# A nanobody against a Thiomicrospira cupin

The target is a cupin domain-containing protein from Thiomicrospira.

Target sequence: MARIEVRSDMTEQERIEKRVPHWPVWEKGVSVFPWFYEFEENCYIVEGEAIVMGGGMEPITIKAGDFVTFEEGLTCRWEITQPLKKHYQLG

Starting nanobody, numbered sequentially along the chain: DVQLVESGGGLVQPGGSLRLSCAASESIRGILFLAWYRQGPGEQRELVAVILRSGVTNYADSVKGRFTISRDNAKNMVYLLMSNLRPEDTAVYYCNRGRSGPWGQGTQVTVSS

The predicted pose of the binder on its target:
């Protein structure tokens, strides 16, 4: 049913334990684009704001401090509303 | 906190039309999306229509082609134009910015011959 999972409660210690600061970085300015997740993606949002539509009717809001999991096979539409930076890991 | 107040409901015959209004107490320009939900007797609240800040819309399959959501940022209003109404559209309709905020009183729509 839901193909995007958001956690807003991840602590700095948990990020260190997962080695999030060592994950690759992705940045994108204010924009709108389609996206397809060939592989599961886990990511931590360092800064910015976005809304993602996909997998269900209700939009998913994403902001700095969120840890987000995108399921493999998800087709979605990103709308970045404030310049966004994330660390991400595939698979 | 943004207060959202629904109005415009009523009794209408099948095939009829109504326009629901949602008045916001503050500017809606910065709100990422606004939505209409509805809840029929003994049912769970369901999402009916969504409008993003960008103007992009989406609709539940059951209302697609019959309902139109719009927003007027200058007037701080969200609307739901309902056409070709059916008995199964009978519900209390709510406007909100997601499921997690407080809900207003809603506005009753009853479709009956």
């Amino acid at each position: 049913m839901a193909r995007i999972e958001v956690r807003s409660d991840m602590t700095e210690q948990e990020r260190i334990e997962k080695r999030v600061p060592h994950w690759p970085v992705w940045e994108k300015g204010v924009s709108v684009f389609p996206w397809f997740y060939e592989f599961e993606e886990n990511c931590y949002i360092v800064e910015g704001e976005a809304i993602v539509m996909g997998g269900g009717m209700e939009p998913i809001t994403i902001k700095a401090g969120d840890f987000v999991t995108f399921e493999e096979g998800l087709t979605c539409r990103w709308e970045i509303t404030q310049p966004l930076k994330k660390h991400y890991q595939l698979g | 906190d943004v207060q959202l107040v629904e109005s415009g409901g009523g009794l209408v015959q099948p095939g009829g039309s109504l326009r629901l209004s949602c008045a916001a107490s503050e500017s809606i320009r910065g709100i990422l999306f606004l939505a209409w939900y509805r809840q029929g007797p003994g049912e769970q609240r369901e999402l009916v229509a969504v409008i993003l800040r960008s103007g992009v819309t989406n609709y539940a399959d059951s209302v697609k082609g019959r309902f139109t959501i719009s927003r007027d940022n200058a007037k701080n209003m969200v609307y739901l134009l309902m056409s070709n109404l059916r008995p199964e559209d009978t519900a209390v309709y709510y406007c909100n910015r997601g499921r997690s905020g407080p809900w207003g009183q809603g506005t009753q729509v009853t479709v009956s011959s």

All structures and binding outcomes here are computed predictions, and none has been measured in an assay.

## CDR1 and CDR2 on the target's strands

Trial 1 makes the mutations L32R, S54P and N58I. The variant seems to bind far less strongly than the starting design in the prediction, and is dropped. Originally the binder's Leu32 packs against target Glu49, Ile51, Thr61 and Thr81, Ser54 hydrogen-bonds to target Glu79, and Asn58 rests on target Met53. The variant has no reliable pose to inspect, but proline is a suspect: it lacks both serine's hydroxyl and a backbone NH.

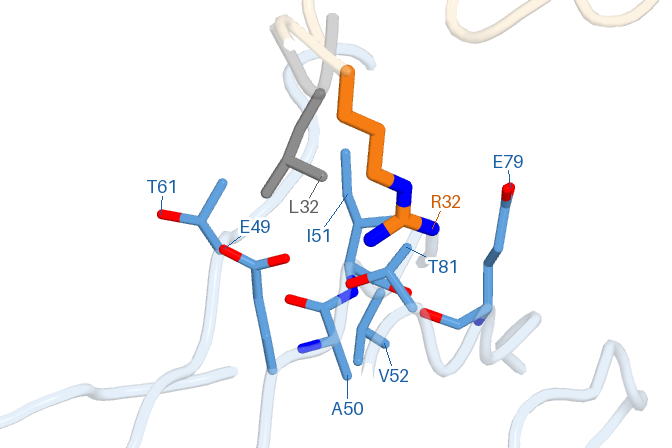
L32R overlaid on the earlier pose near target Glu49, Ile51 and Thr61, with the old side chain gray, the new one orange and target residues blue. Throughout, dashed lines are the polar contacts of just the one model drawn; the discussion ignores those that don't recur across predictions.

Trial 2 introduces F33Y, S54M and Y59H. Put simply, they make the binder stick much more tightly in the model, and this becomes the working design, the best so far on which later trials build. Where Ser54 offered a hydrogen bond, Met54 spreads over target Val30, Ser31, Val32, Glu79 and Thr81, and keeps a backbone hydrogen bond to Glu79. The binder's Arg53 gains one too. This broader coverage may outweigh the losses: Tyr33 retains only Pro59 of Phe33's target partners Glu58, Pro59 and Thr61, and the binder's Tyr37 loses its hydrogen bond to Glu58. His59, like the tyrosine it replaces, only grazes target Met57.

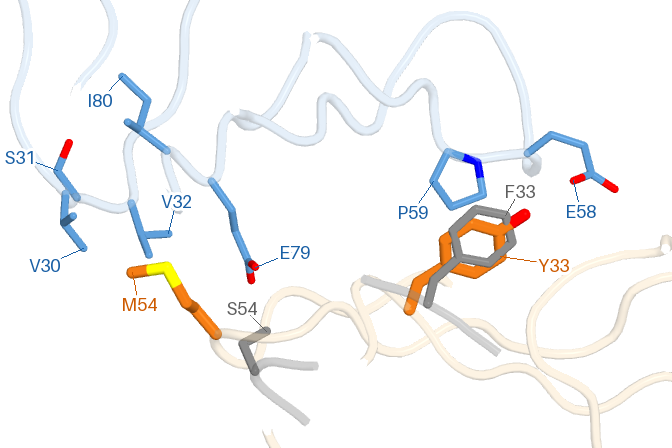
S54M and F33Y with target Val30, Val32, Glu58, Pro59 and Glu79.

Trial 3 combines Y33F, N58L and H59L. We'd expect binding far weaker than the working design's, so none is kept. The binder's Asn58 lies against target Met53 and Met57, and leucine might look well suited to them, yet no dependable complex emerges. Since Phe33 is the original residue and His59 is peripheral, losing the polar Asn58 is a plausible cause.

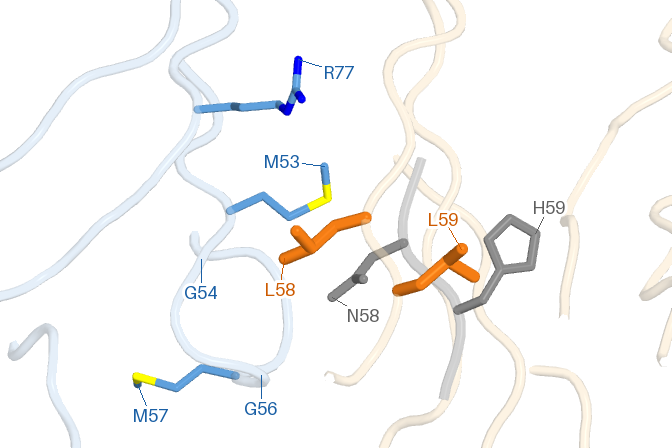
N58L and H59L beside target Met53, Met57 and Arg77.

Trial 4 applies L32R, Y33F and M54S. This variant appears to bind more strongly in the model and becomes the working design. The pose shifts, and Arg32 trades leucine's packing on target Glu49, Ile51 and Thr61 for hydrogen bonds to Thr61 and the Pro59 backbone. Phe33 again covers target Glu58 and Pro59, while Ser54 gives up methionine's broad patch and hydrogen-bonds to Glu79.

Elsewhere, the binder's Tyr37 and the backbone of Arg99 hydrogen-bond to target Glu58, and Val56 meets target Val32, although Leu47 leaves target Met57 and Glu58. Only L32R and Y59H now differ from the start. Arg32 can evidently be accommodated, which points to the other mutations in trial 1.

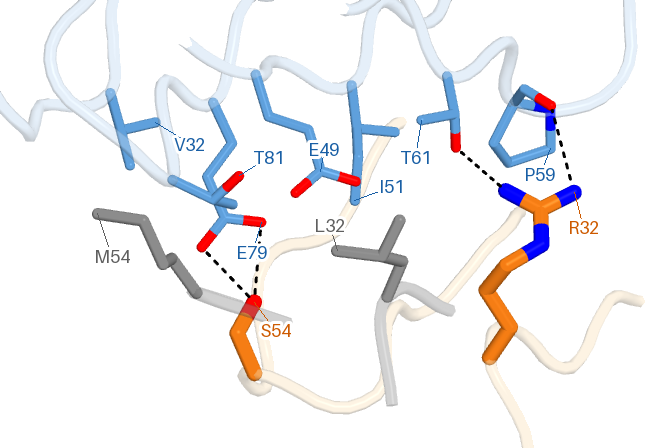
M54S and L32R with target Ile51, Pro59, Thr61 and Glu79.

Trial 5 tests R32N, F33Y and S54P. In short, the binder is predicted to hold far less tightly, and the working design stays. No trustworthy pose is found. Asparagine may be too short for Arg32's hydrogen bonds to target Pro59 and Thr61, and proline again removes the hydroxyl that Ser54 offers Glu79. Tyr33, at the Pro59 contact, is less suspect after trial 2.

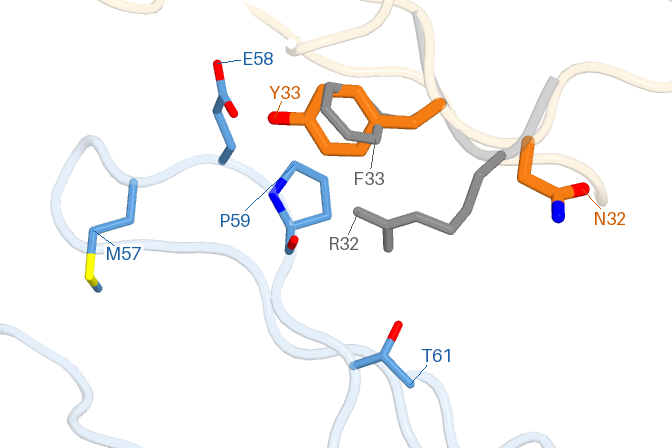
F33Y and R32N overlaid on the earlier pose near target Glu58, Pro59 and Thr61.

## The hydrophobic patch and the neighbouring loop

Trial 6 makes R32F, L52R and G98A. Expected binding is much weaker, and the variant is set aside. The nanobody adopts a different pose altogether. Phe32 lies on target Gln89 and Gly91, and Ala98 on Pro24 and Tyr88. Arg52 packs on target Phe39 and forms a salt bridge with Glu72. Leu52 had covered target Ile51, Met53 and Pro59, a nonpolar patch that probably suits a charge poorly. New contacts need not make up for an abandoned site.

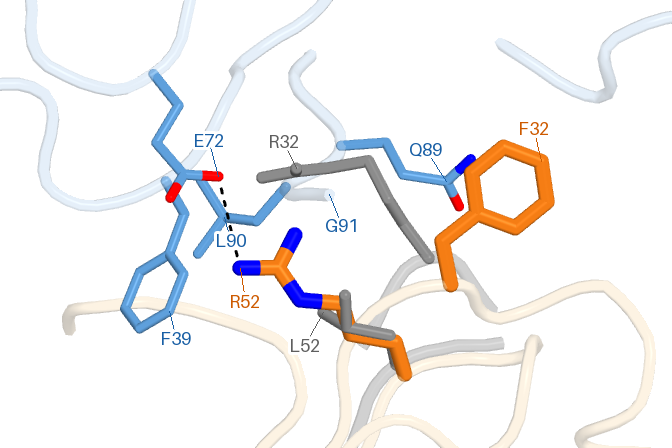
L52R and R32F, with the old binder laid onto the new pose, near target Phe39, Glu72 and Gln89.

Trial 7 brings together F33I, L52Y and G98Y. The variant seems, by prediction, to bind far less strongly and is discarded. With no convincing pose, we can only reason from the old contacts. Isoleucine lacks the flat ring that Phe33 lays on target Glu58 and Pro59. The tyrosines may crowd both Leu52's patch and the spot where Gly98 brushes target Glu58.

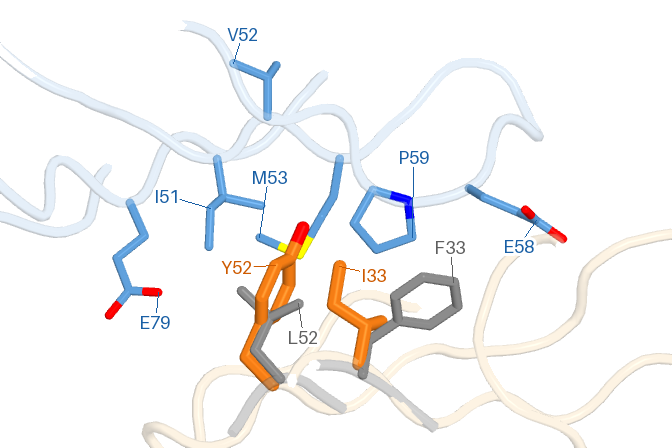
L52Y and F33I overlaid on the earlier pose near target Ile51, Met53 and Pro59.

Trial 8 introduces I31L, R53K and G101A. Simply put, they tighten predicted binding, and all three enter the working design. None of these CDR1, CDR2 and CDR3 positions touches the target steadily, before or after, so contacts do not explain the gain. An effect on loop shape is possible.

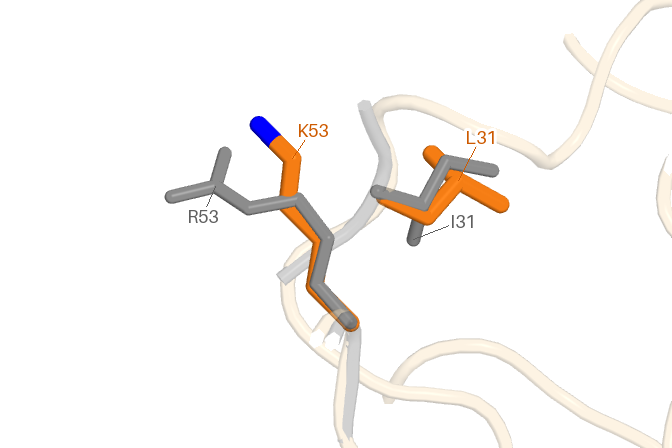
I31L and R53K, with no target residue close enough to be drawn.

Trial 9 combines F33E, S54G and V56T. We'd expect far weaker binding, and the working design is retained. The model cannot place this variant reliably. Glu33 would put a negative charge beside target Glu58, Gly54 has no hydroxyl for Glu79, and Thr56 adds polarity where valine packs on target Val32 and Glu79.

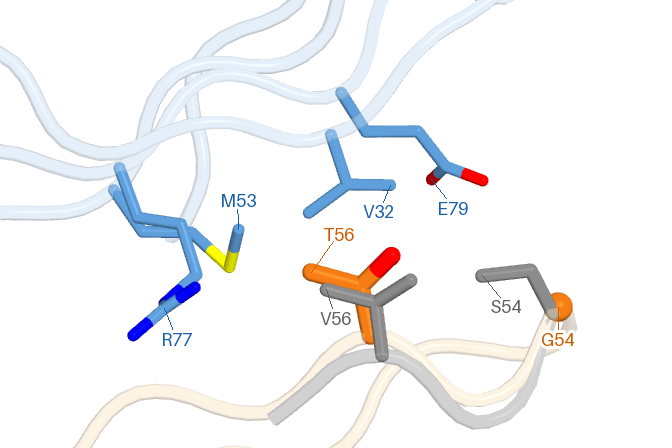
V56T and S54G overlaid on the earlier pose near target Val32 and Glu79.

Trial 10 tries F33K, L52I and G98H. It appears that modelled binding is much weaker, so they are dropped. No well-defined pose remains. Lysine could in principle pair with target Glu58, but it gives up Phe33's ring on Pro59. Isoleucine branches closer to the backbone than Leu52 and may fit target Ile51 and Met53 differently, while His98 adds bulk near Glu58.

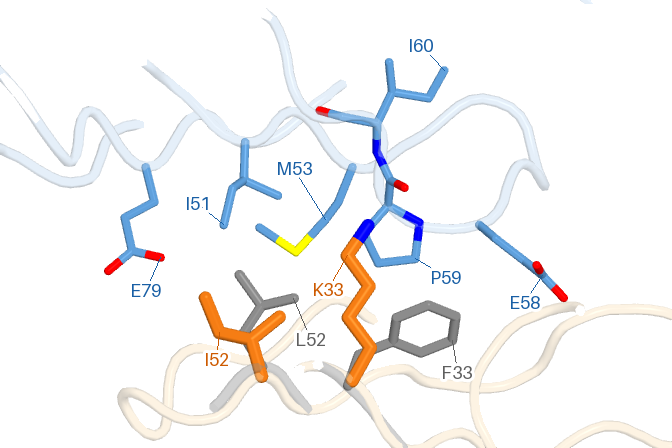
L52I and F33K overlaid on the earlier pose near target Met53, Glu58 and Pro59.

Trial 11 makes R32F, L52V and G98H. Put plainly, the predicted grip is far looser, and the variant, which has no reliable pose, is rejected. Since trial 8, the binder's Arg32 only skims target Thr61, so it has little direct contact to lose. Likelier causes are valine's shorter reach toward target Ile51, Met53 and Pro59, or histidine's bulk in place of Gly98.

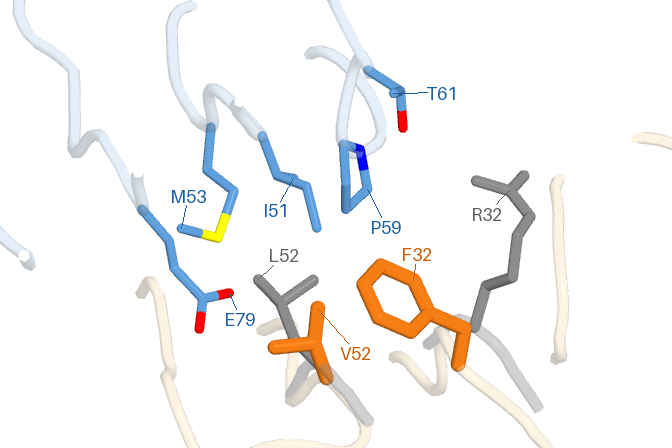
L52V and R32F overlaid on the earlier pose near target Ile51, Met53 and Thr61.

Trial 12 applies V50D, S54P and G98L. Binding is expected to fall far below the working design's, and nothing carries forward. The binder's Val50 packs on target Met53 and Pro59, where burying an aspartate would probably be costly. Pro54 again removes the donor for target Glu79, and Leu98 fills space beside Glu58. Without a credible pose, these effects cannot be separated.

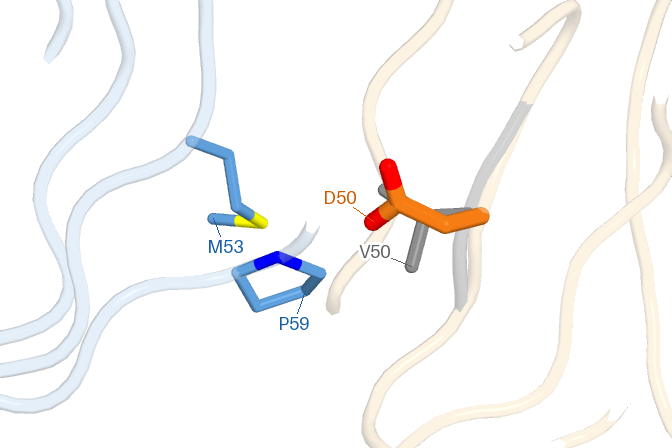
V50D overlaid on the earlier pose beside target Met53 and Pro59.

## CDR3 at target Glu58, and the CDR2 contacts

Trial 13 tests V56H, G98H and R99Y. The variant seems to bind far more weakly in the model and is not kept. The binder's Arg99 engages target Glu58 through packing, a salt bridge and a backbone hydrogen bond. Tyrosine cannot form the salt bridge, but the two histidines could equally explain why no firm pose appears: one displaces Val56 from target Val32, and the other replaces the flexible Gly98.

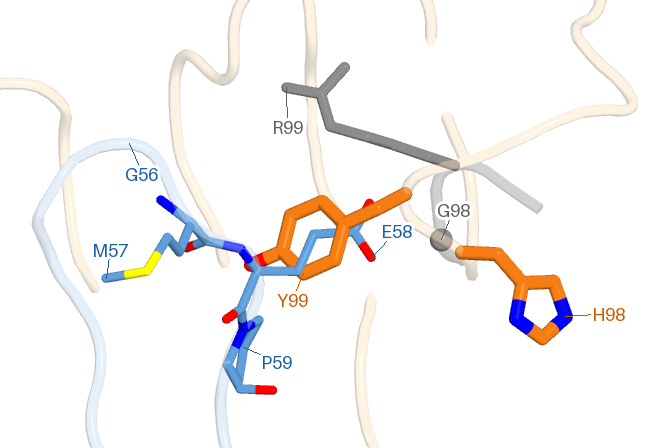
R99Y and G98H overlaid on the earlier pose near target Met57, Glu58 and Pro59.

Trial 14 combines F33I, V50R and L52F. In brief, the binder is predicted to stick much less tightly, and the working design stands. All three original side chains touch target Pro59, and Val50 and Leu52 also share Met53. Removing one ring, adding another and inserting a long charged chain probably disrupts this cluster, and the variant finds no dependable position.

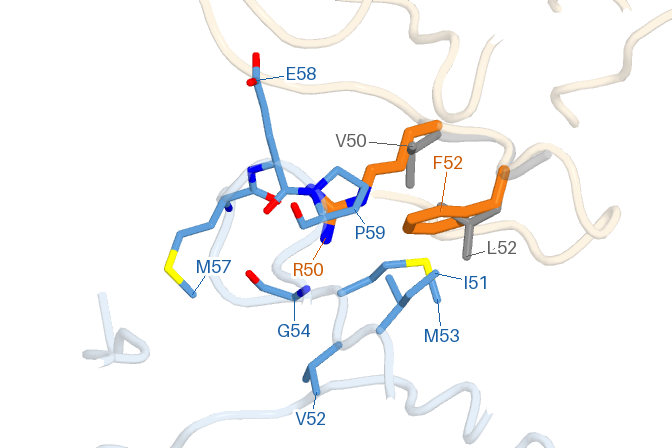
L52F and V50R overlaid on the earlier pose near target Ile51, Met53 and Pro59.

Trial 15 introduces R32I, L52W and R99V. We'd expect far weaker binding, so these are discarded. The pose is unresolved. Tryptophan is hydrophobic but may be too large for Leu52's place on target Ile51, Met53 and Pro59. Val99 also gives up the salt bridge to target Glu58, while Ile32 alters only a glancing contact with Thr61.

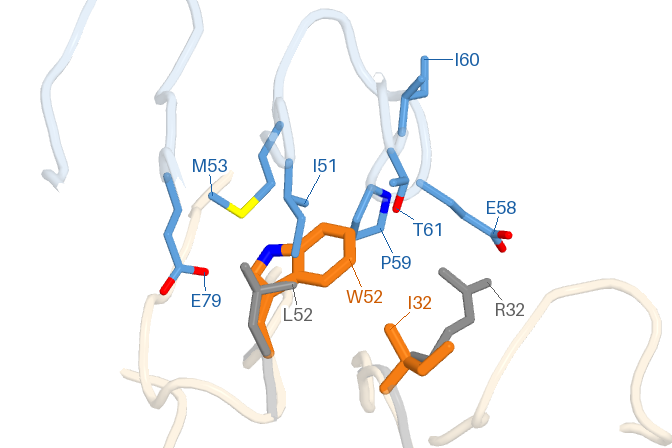
L52W and R32I overlaid on the earlier pose near target Ile51, Pro59 and Thr61.

Trial 16 makes V50W, S54N and T57E. Predicted binding appears much weaker, with no reliable pose, and the variant is dropped. Trp50 probably overfills valine's space against target Met53 and Pro59, and Asn54 may not reproduce serine's hydrogen bond to Glu79. The binder's Thr57 bonds to target Arg77 through its backbone, so glutamate's complementary charge is no guarantee of a gain.

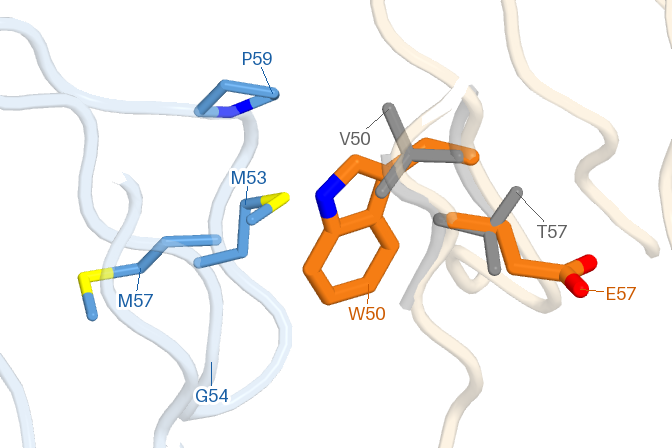
V50W and T57E overlaid on the earlier pose near target Met53 and Pro59.

Trial 17 tries L52V, S54A and R99N. Put simply, they greatly loosen computed binding and are left behind. Each shrinks a contacting side chain: Val52 offers less surface to target Ile51 and Met53, Ala54 has no hydroxyl for Glu79, and Asn99 has no charge for Glu58. The losses may add up, though no trustworthy pose shows which matters most.

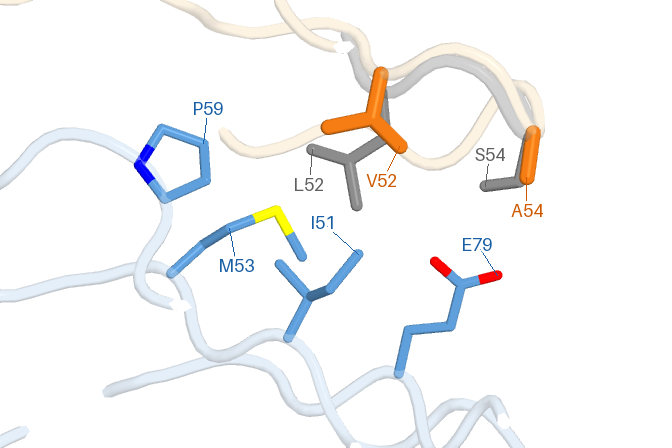
L52V and S54A overlaid on the earlier pose near target Ile51, Met53 and Glu79.

Trial 18 applies F33L, N58S and R99K. Expected binding is far weaker, and the working design is unchanged. Each mutation keeps the general chemical character, yet the model settles on no pose. Leu33 lacks the ring that covers target Pro59, Ser58 may fall short of Met53, and Lys99 presents its charge to Glu58 differently. Shape may matter as much as polarity here.

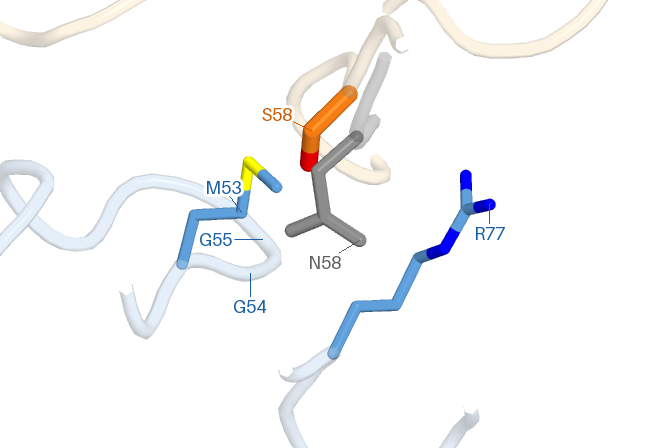
N58S beside target Met53, Gly54 and Arg77.

Trial 19 combines H59Y, R99E and A101S. The variant seems to bind about as strongly as the working design in the prediction, and does not replace it. Binder positions 59 and 101 make no steady target contact either way. Glu99 loses arginine's packing and salt bridge with target Glu58 but keeps the backbone hydrogen bond. Meanwhile the binder's Arg32 hydrogen-bonds to target Thr61, Tyr37 packs on Glu58 and Leu52 reaches Glu79, which may compensate. The salt bridge therefore looks dispensable, shifting suspicion in trials 13, 15, 17 and 18 toward the accompanying mutations.

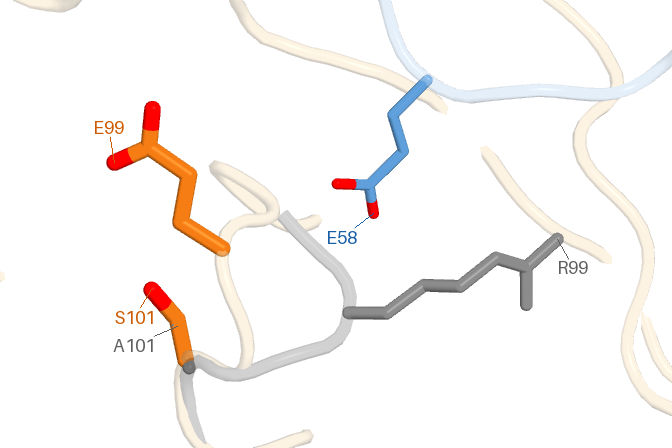
R99E and A101S, with the old binder laid onto the new pose, and target Glu58.

## What the target asks of a binder

The best design is the one from trial 8, carrying I31L, L32R, R53K, Y59H and G101A. It has a confidently modelled interface and is predicted to bind far more strongly than the starting nanobody.

Final sequence: DVQLVESGGGLVQPGGSLRLSCAASESIRGLRFLAWYRQGPGEQRELVAVILKSGVTNHADSVKGRFTISRDNAKNMVYLLMSNLRPEDTAVYYCNRGRSAPWGQGTQVTVSS

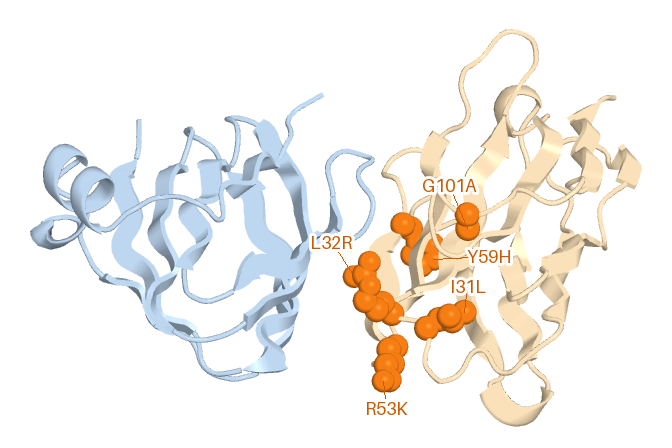
The whole final complex, with the target pale blue, the binder pale orange and side chains that differ from the start as orange spheres.

Because mutations always come in groups, preferences at single positions remain inferences. The predictions favor a snug hydrophobic cluster over target Ile51, Met53 and Pro59, with valine at binder position 50, leucine at 52 and an aromatic ring at 33. Asn58 borders this cluster on target Met53, and Val56 covers target Val32. Notably, the mutations retained in the best design all lie outside this core.

Around it, the predictions favor hydrogen bonds: binder Ser54 to target Glu79, the Thr57 backbone to Arg77, and Tyr37 and the backbone at position 99 to Glu58. Methionine can also serve at 54, and position 99 can carry either arginine or glutamate. Arginine suits position 32, though its contact with target Thr61 varies.

They disfavor charge or altered size and shape at binder positions 50 and 52, nonaromatic residues at 33, proline at 54, and replacing Asn58 or Gly98. Every variant with one of these changes has much weaker predicted binding.